# Designing a nanobody against a Streptomyces EFG/EF2 domain protein

The target is a translation elongation factor EFG/EF2 domain-containing protein from Streptomyces.

Target sequence: MTTEPRTFPPRTLSAVKAVYARQAGCPSSFALAVADFEPRAEGVRFGTADTCTVPGWPDARVTELQEAFGSGVREELEEFATLNPGTTVAVAVVLRSIKVHEVDSHPRAFRQVGRQAVQNALAAAYGPPSTPWPRLS

Starting nanobody, numbered sequentially along the chain: EVQLVESGGGLVQAGESLRLSCAASGSLSGVFSLGWYRQPPGKQREGVAAISNNGRILYAESVKGRFAISKANAKNTVYLQMNSLRPEDTAVYYCKVSDIDDNYWGQGTQVTVSS

Backbone model:
């Protein structure tokens, strides 16, 4: 029985939206991100669009959240690659925009939404997690 | 959709107090943030105070100890108590509500503090 080889992403996945929101957490958390997942020849690259800004917030705070998002993306892609050796991961991930809540948006929330963005991109590429492949966690 | 109506602005002397109110109509998700921003003359809009749905609070350093944000959930209303006002607090004050996907702004209320 032949299964088709997989590459991630198999095509450009544009405007993948992810939301991480936990009101009962400690601390409570909110993060929203929109990112593109573009195929490349090899490896994982992370970038941010020049328009990924938060008006009224210092650039250093916004950069910290963008970097936390990128860390979450890398963690989830690495875990996926480890558990799915038949799939080649070769992607440029471009963070297009984020939305924050003044009190509840912090690096941990953005790390988590980065993981969620990868899960959503996988679902866009291959269908919901109820397909035959097991989910990473 | 959410509509916001601010009230309570005015002209006061330095050292006096004002209380701003912002009444929200419409439905909010269970995940939202409420806040006050201000725009001083000739400057960009800046954050003043925010309160999350679960009651966590953040203040700008310039207002800590003088301003207090609160909310009345039953009335969908957020308040800003402004004590020990200074001329540099002169600005148009805006209420903001951030939901999951959308931000909503009030029309603004003028606060003027004379020396």
């Amino acid at each position: 029985m032949t299964t088709e080889p997989r590459t991630f992403p198999p095509r450009t996945l544009s405007a993948v939206k992810a939301v991480y929101a936990r009101q009962a957490g400690c601390p409570s958390s909110f993060a929203l991100a929109v990112a593109d997942f573009e195929p490349r020849a090899e490896g994982v690259r992370f970038g941010t669009a020049d328009t990924c800004t938060v008006p009224g917030w210092p650039d250093a705070r916004v950069t910290e959240l963008q970097e936390a998002f990128g860390s979450g993306v890398r963690e989830e892609l690495e875990e996926f690659a480890t558990l799915n050796p038949g799939t080649t991961v070769a992607v440029a991930v471009v963070l297009r925009s984020i939305k924050v809540h003044e009190v509840d948006s912090h690096p941990r929330a953005f790390r988590q939404v980065g993981r969620q963005a990868v899960q959503n991109a996988l679902a866009a590429a291959y269908g919901p997690p109820s397909t035959p492949w097991p989910r990473l966690s | 959709e959410v509509q916001l109506v601010e009230s309570g602005g005015g002209l006061v002397q330095a050292g006096e107090s004002l209380r701003l109110s912002c009444a929200a109509s419409g439905s909010l998700s269970g995940v939202f943030s409420l806040g006050w921003y201000r725009q001083p003359p000739g400057k960009q809009r800046e954050g003043v105070a925010a309160i999350s749905n679960n009651g966590r609070i953040l203040y700008a350093e310039s207002v800590k100890g003088r301003f207090a944000i609160s909310k009345a959930n039953a009335k969908n209303t957020v308040y800003l108590q402004m004590n020990s006002l200074r001329p540099e607090d002169t600005a148009v004050y805006y209420c903001k509500v951030s939901d999951i996907d959308d931000n909503y702004w009030g029309q603004g209320t003028q606060v003027t503090v004379s020396s």

Every structure and binding outcome here is a prediction from a modeled interface, not a measurement.

1. The first replacement is S to N at position 52, in CDR2, where serine rests against target V103. After this change, the binder shows a predicted gain in affinity over the starting design and becomes the reference, the design that further steps build on. N52 keeps the V103 contact and also meets and hydrogen-bonds to target D104. The longer amide probably reaches a partner that serine cannot.

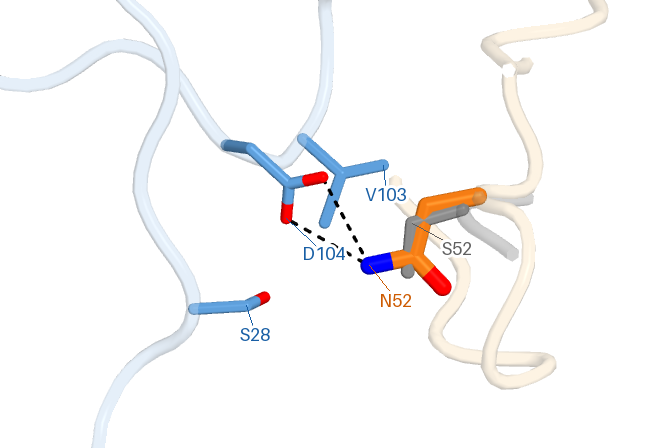
S to N at position 52, with the old side chain gray, the new one orange, and target S28, V103 and D104 blue. Only one of the repeated predictions is pictured each time, with dashes for its possible hydrogen bonds; the text goes by what most predictions agree on, which may be fewer bonds.

2. Next comes L to T at position 58, a CDR2 leucine that grazes target R61, E102 and V103. The modeled interface becomes neither stronger nor weaker, so the reference keeps leucine. T58 sits more closely against E102 and V103, but binder R56 loses its packing with V103, and the effects may cancel.

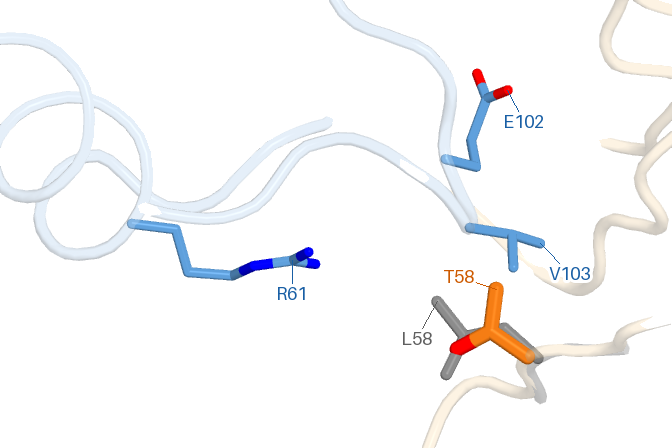
L to T at position 58, beside target R61, E102 and V103.

3. This step tries N to E at position 52, replacing the amide that contacts target V103 and D104. The target is predicted to be bound far worse than by the reference. No reliable binding pose emerges, but a likely cause is repulsion between glutamate and the negatively charged D104.

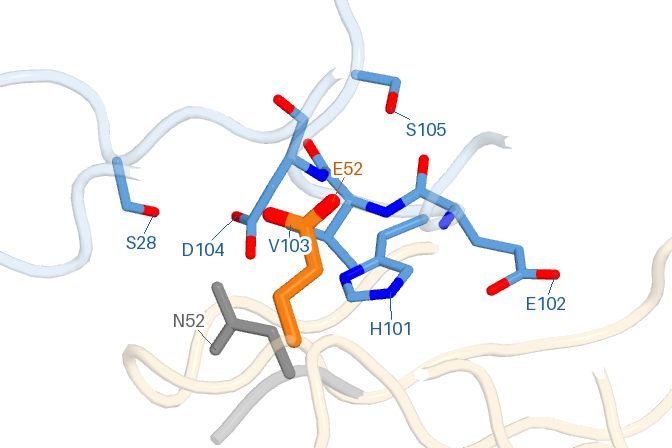
N to E at position 52, laid onto the reference pose near target S28, V103 and D104.

4. Two replacements come together: F to E at position 32, in CDR1, and R to S at position 56, in CDR2. F32 brushes target H101, and R56 lies against target V103. Predicted binding worsens sharply, and the binder cannot be placed with confidence. Both changes make it more negative near an acidic target loop, which may matter, though neither can be blamed alone.

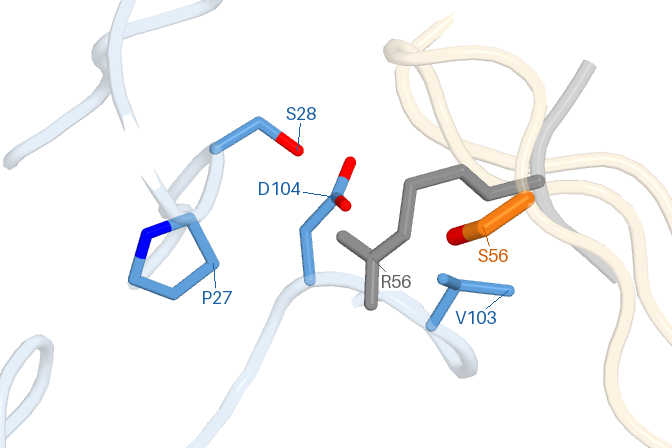
R to S at position 56, laid onto the reference pose near target P27, S28, V103 and D104.

5. In CDR3, S to R at position 98 replaces a serine in light contact with target K99 and H101. Afterward, the binder shows a large predicted loss in affinity relative to the reference. Its pose is uncertain, but arginine may be too bulky here, and it brings a positive charge close to target K99.

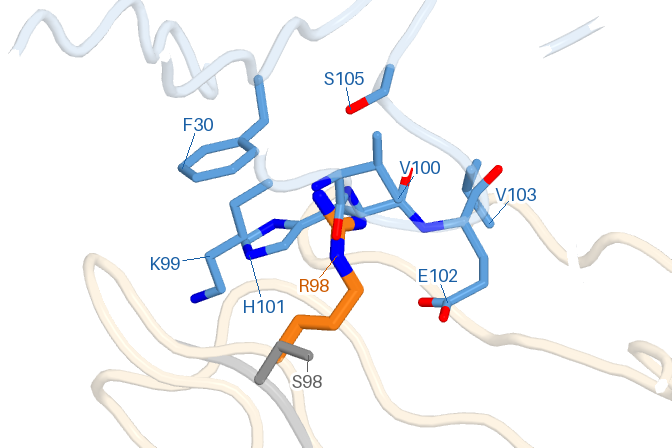
S to R at position 98, laid onto the reference pose near target F30, K99 and H101.

6. This step combines A to L at position 50, N to Y at 54, S to E at 98 and D to E at 99. A50 sits against target E102, N54 hydrogen-bonds to the backbone of target Q23, S98 skims target K99 and H101, and D99 makes backbone hydrogen bonds to that same pair. The modeled interface becomes much weaker, with no dependable pose. Every side chain grows, so crowding is plausible.

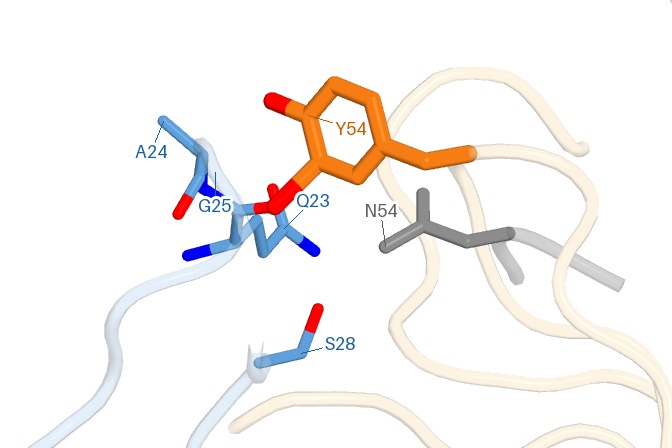
N to Y at position 54, beside target Q23, A24, G25 and S28.

7. Here N to S at position 53 accompanies D to L at 101. N53 only brushes target Q23, while D101, in CDR3, forms a salt bridge with target K17. The target is predicted to be bound better than by the reference, and both replacements carry forward. S53 still brushes Q23, and L101 lightly touches target K17, L32 and K99. Leucine may suit this partly nonpolar patch, but such faint contacts do not clearly explain the gain.

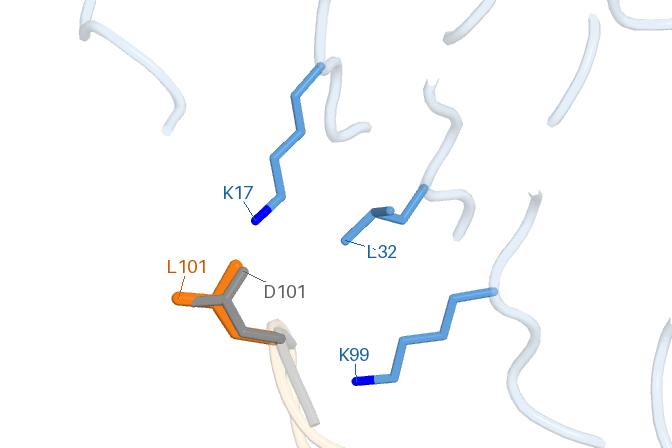
D to L at position 101, beside target K17, L32 and K99.

8. The replacements are F to L at position 32, S to H at 33, R to E at 56 and N to R at 103. S33 lies against target H101 and hydrogen-bonds to target E102. The others make glancing contacts: F32 with target H101 and D104, R56 with target G25 through S28 and V103, and N103 with target K99. Predicted binding worsens greatly, leaving the pose unresolved. Histidine may disrupt the E102 bond, and arginine may repel K99.

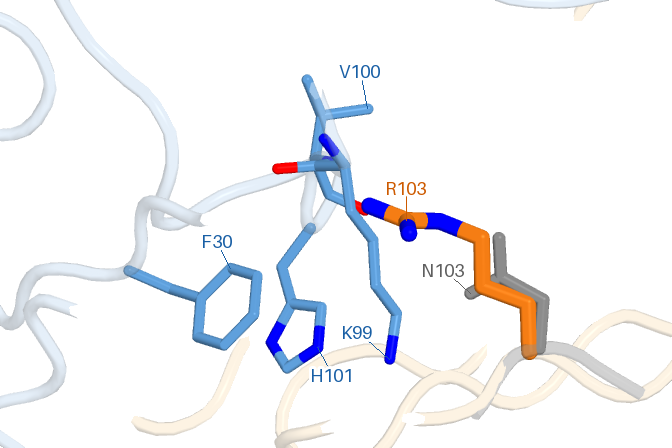
N to R at position 103, laid onto the reference pose near target F30, K99 and H101.

9. This step makes G to N at position 30, F to L at 32, D to T at 99 and N to D at 103. G30 grazes target Q23, F32 target H101 and D104, and N103 target K99, while D99 bonds through its backbone to K99 and H101. The binder shows a predicted gain in affinity and becomes the reference. Its L32 now nestles against Q23 and H101, D103 forms a salt bridge with K99, T99 keeps the H101 backbone bond, and N30 has no lasting contact. Elsewhere in the binder, S98 gains packing with H101, while V31 loses it with Q23 and K96 with target E102. The leucine's fit and the new charge pair are plausible contributors, though neither is isolated.

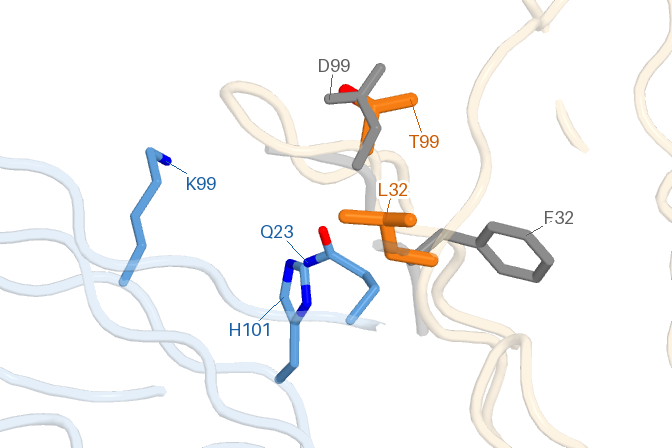
F to L at position 32 and D to T at 99, beside target Q23, K99 and H101.

10. Next are L to P at position 32, I to V at 57, L to N at 101 and D to E at 103. Binder L32 rests on target Q23 and H101, I57 skims target V103, L101 skims target V19, L32 and K99, and D103 pairs with K99. The modeled interface becomes far weaker. P32 retains only H101, V57 still skims V103, and E103 loses the salt bridge, although N101 hydrogen-bonds to target K17. Binder R45, K96 and S98 also lose contacts with target G56, V100 and H101, respectively, suggesting a general loosening.

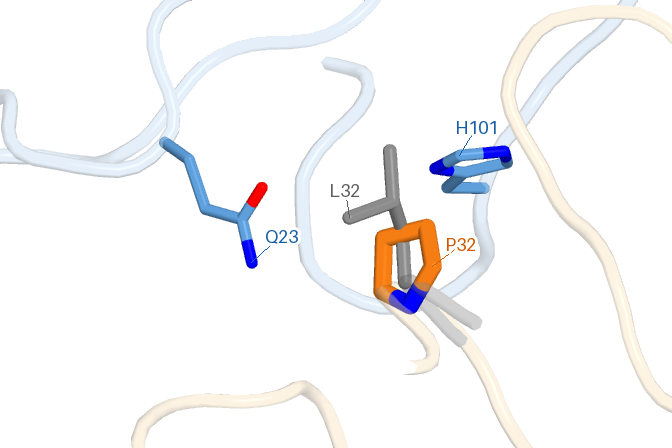
L to P at position 32, beside target Q23 and H101.

11. In CDR1, L to S at position 32 joins S to P at 33. The leucine contacts target Q23 and H101, and the serine contacts H101 and hydrogen-bonds to target E102. The target is predicted to be bound far worse than by the reference. S32 makes a backbone hydrogen bond to H101 but loses the leucine's packing, while P33 touches H101 and E102 with no hydrogen bond to offer. Binder N54 gains a bond to target S28, but R45 and K96 again lose target G56 and V100. The losses apparently outweigh the new bonds.

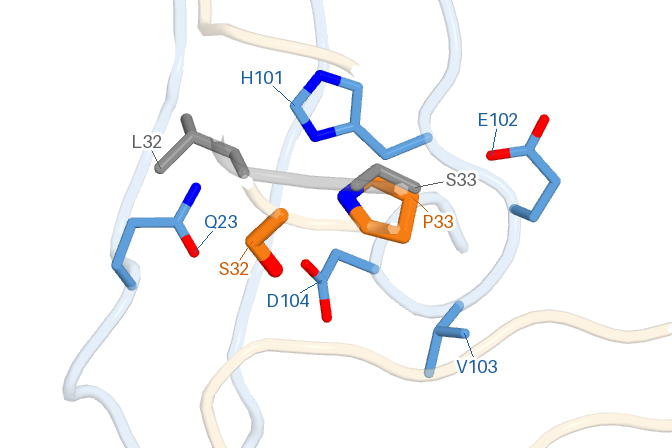
L to S at position 32 and S to P at 33, beside target Q23, H101 and E102.

12. This step pairs S to R at position 33 with L to Y at 58. S33 engages target H101 and E102, and L58 lightly touches target E102 and V103. Predicted binding worsens severely, and no clear pose forms. Although arginine complements the charge of E102, it may not fit in serine's space, and the tyrosine could also contribute.

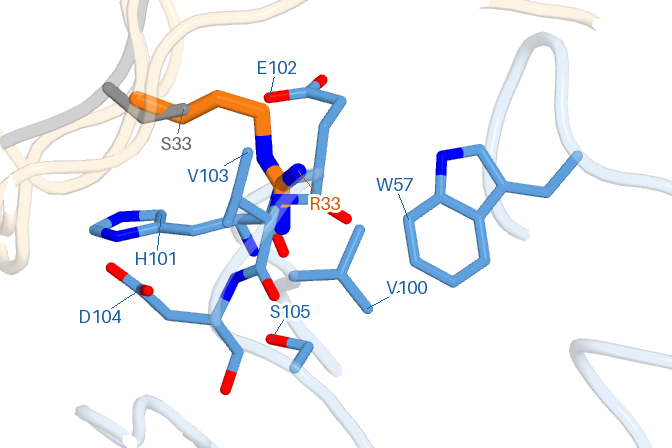
S to R at position 33, laid onto the reference pose near target W57, H101 and E102.

13. R to W at position 56 replaces an arginine that now only grazes target P27 and V103. After this single change, the binder shows a large predicted loss in affinity and has no trustworthy pose. Those slight contacts do not explain the drop. Arginine's charge may help near the acidic target loop, as its salt bridge with target D104 in the starting design suggests.

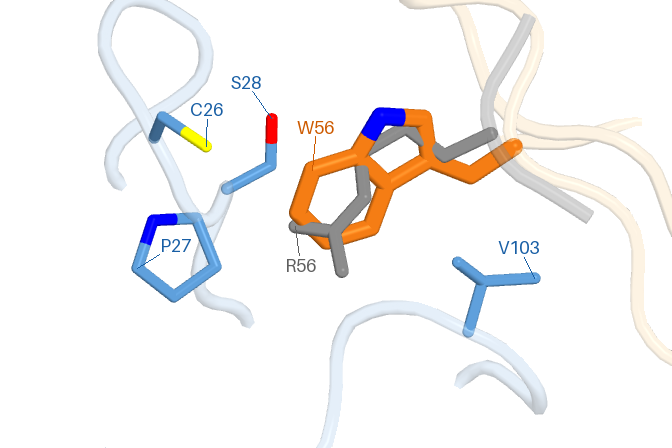
R to W at position 56, beside target C26, P27, S28 and V103.

14. The replacements are L to F at position 32, N to H at 52, N to D at 54 and L to D at 101. Binder L32 lies against target Q23 and H101, N52 hydrogen-bonds to target S28 and D104, N54 bonds to the Q23 backbone, and L101 brushes target V19, L32 and K99. The modeled interface becomes much weaker, with no settled geometry. Two changes restore starting residues, while the others probably disturb CDR2's hydrogen bonds: histidine is bulkier than asparagine, and aspartate lacks its donor group.

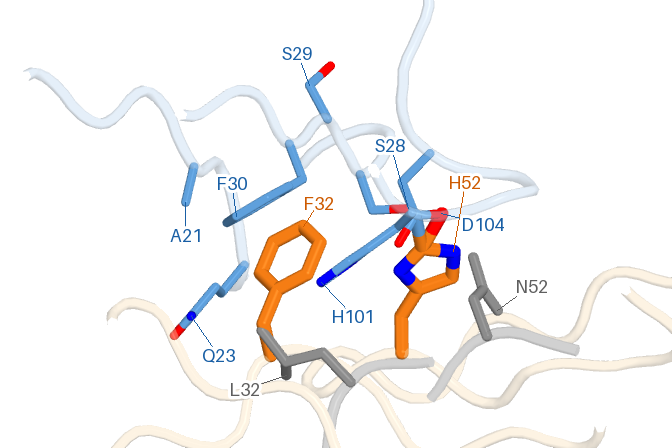
L to F at position 32 and N to H at 52, beside target Q23, S28, H101 and D104.

15. Here L to Y at position 58 accompanies S to T at 98. L58 skims target E102 and V103, and S98 sits against target H101. The target is predicted to be bound far worse than by the reference, and the binder's placement is unclear. Either larger side chain could crowd the interface, but this step cannot separate them.

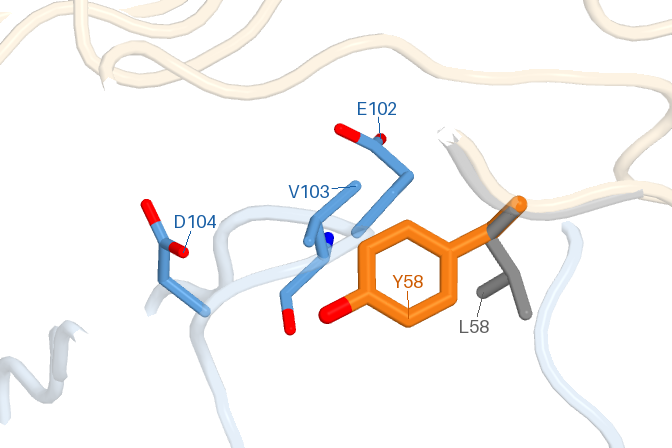
L to Y at position 58, laid onto the reference pose near target E102, V103 and D104.

The best design is the reference from step 9, predicted to bind far better than the start and with a confidently modeled interface. It carries N30, L32, N52, S53, T99, L101 and D103.

Its sequence: EVQLVESGGGLVQAGESLRLSCAASGSLSNVLSLGWYRQPPGKQREGVAAINSNGRILYAESVKGRFAISKANAKNTVYLQMNSLRPEDTAVYYCKVSTILDDYWGQGTQVTVSS

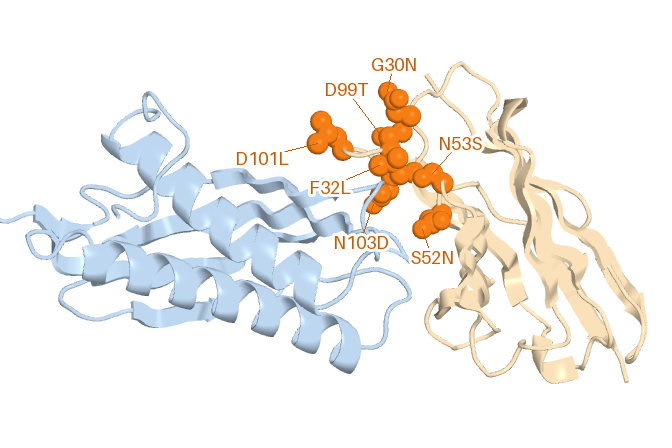
The whole final complex, with the target pale blue, the binder pale orange, and side chains that differ from the start as orange spheres.

The predictions favor a binder that surrounds the target's K99 to D104 stretch with well-fitted polar groups. Target E102 takes hydrogen bonds from binder S33 and Y37 and a salt bridge from K96, with the small A50 alongside. Asparagine at binder position 52, the only gain traced to a single replacement, bonds to target S28 and D104, while binder N54 holds the backbone of target Q23. Framework residues Y37, R45 and G47 meet the target loop around G56.

The favored design also has leucine at 32 against target Q23 and H101, a backbone bond from 99 to H101, aspartate at 103 opposite target K99, and leucine at 101, though these side chains arrive in groups.

The predictions argue for keeping arginine at 56 and the small serines at 33 and 98. They most clearly disfavor glutamate at 52, tryptophan at 56 and arginine at 98. Proline at 32 or 33 and tyrosine at 58 also look risky, but appear only alongside other replacements.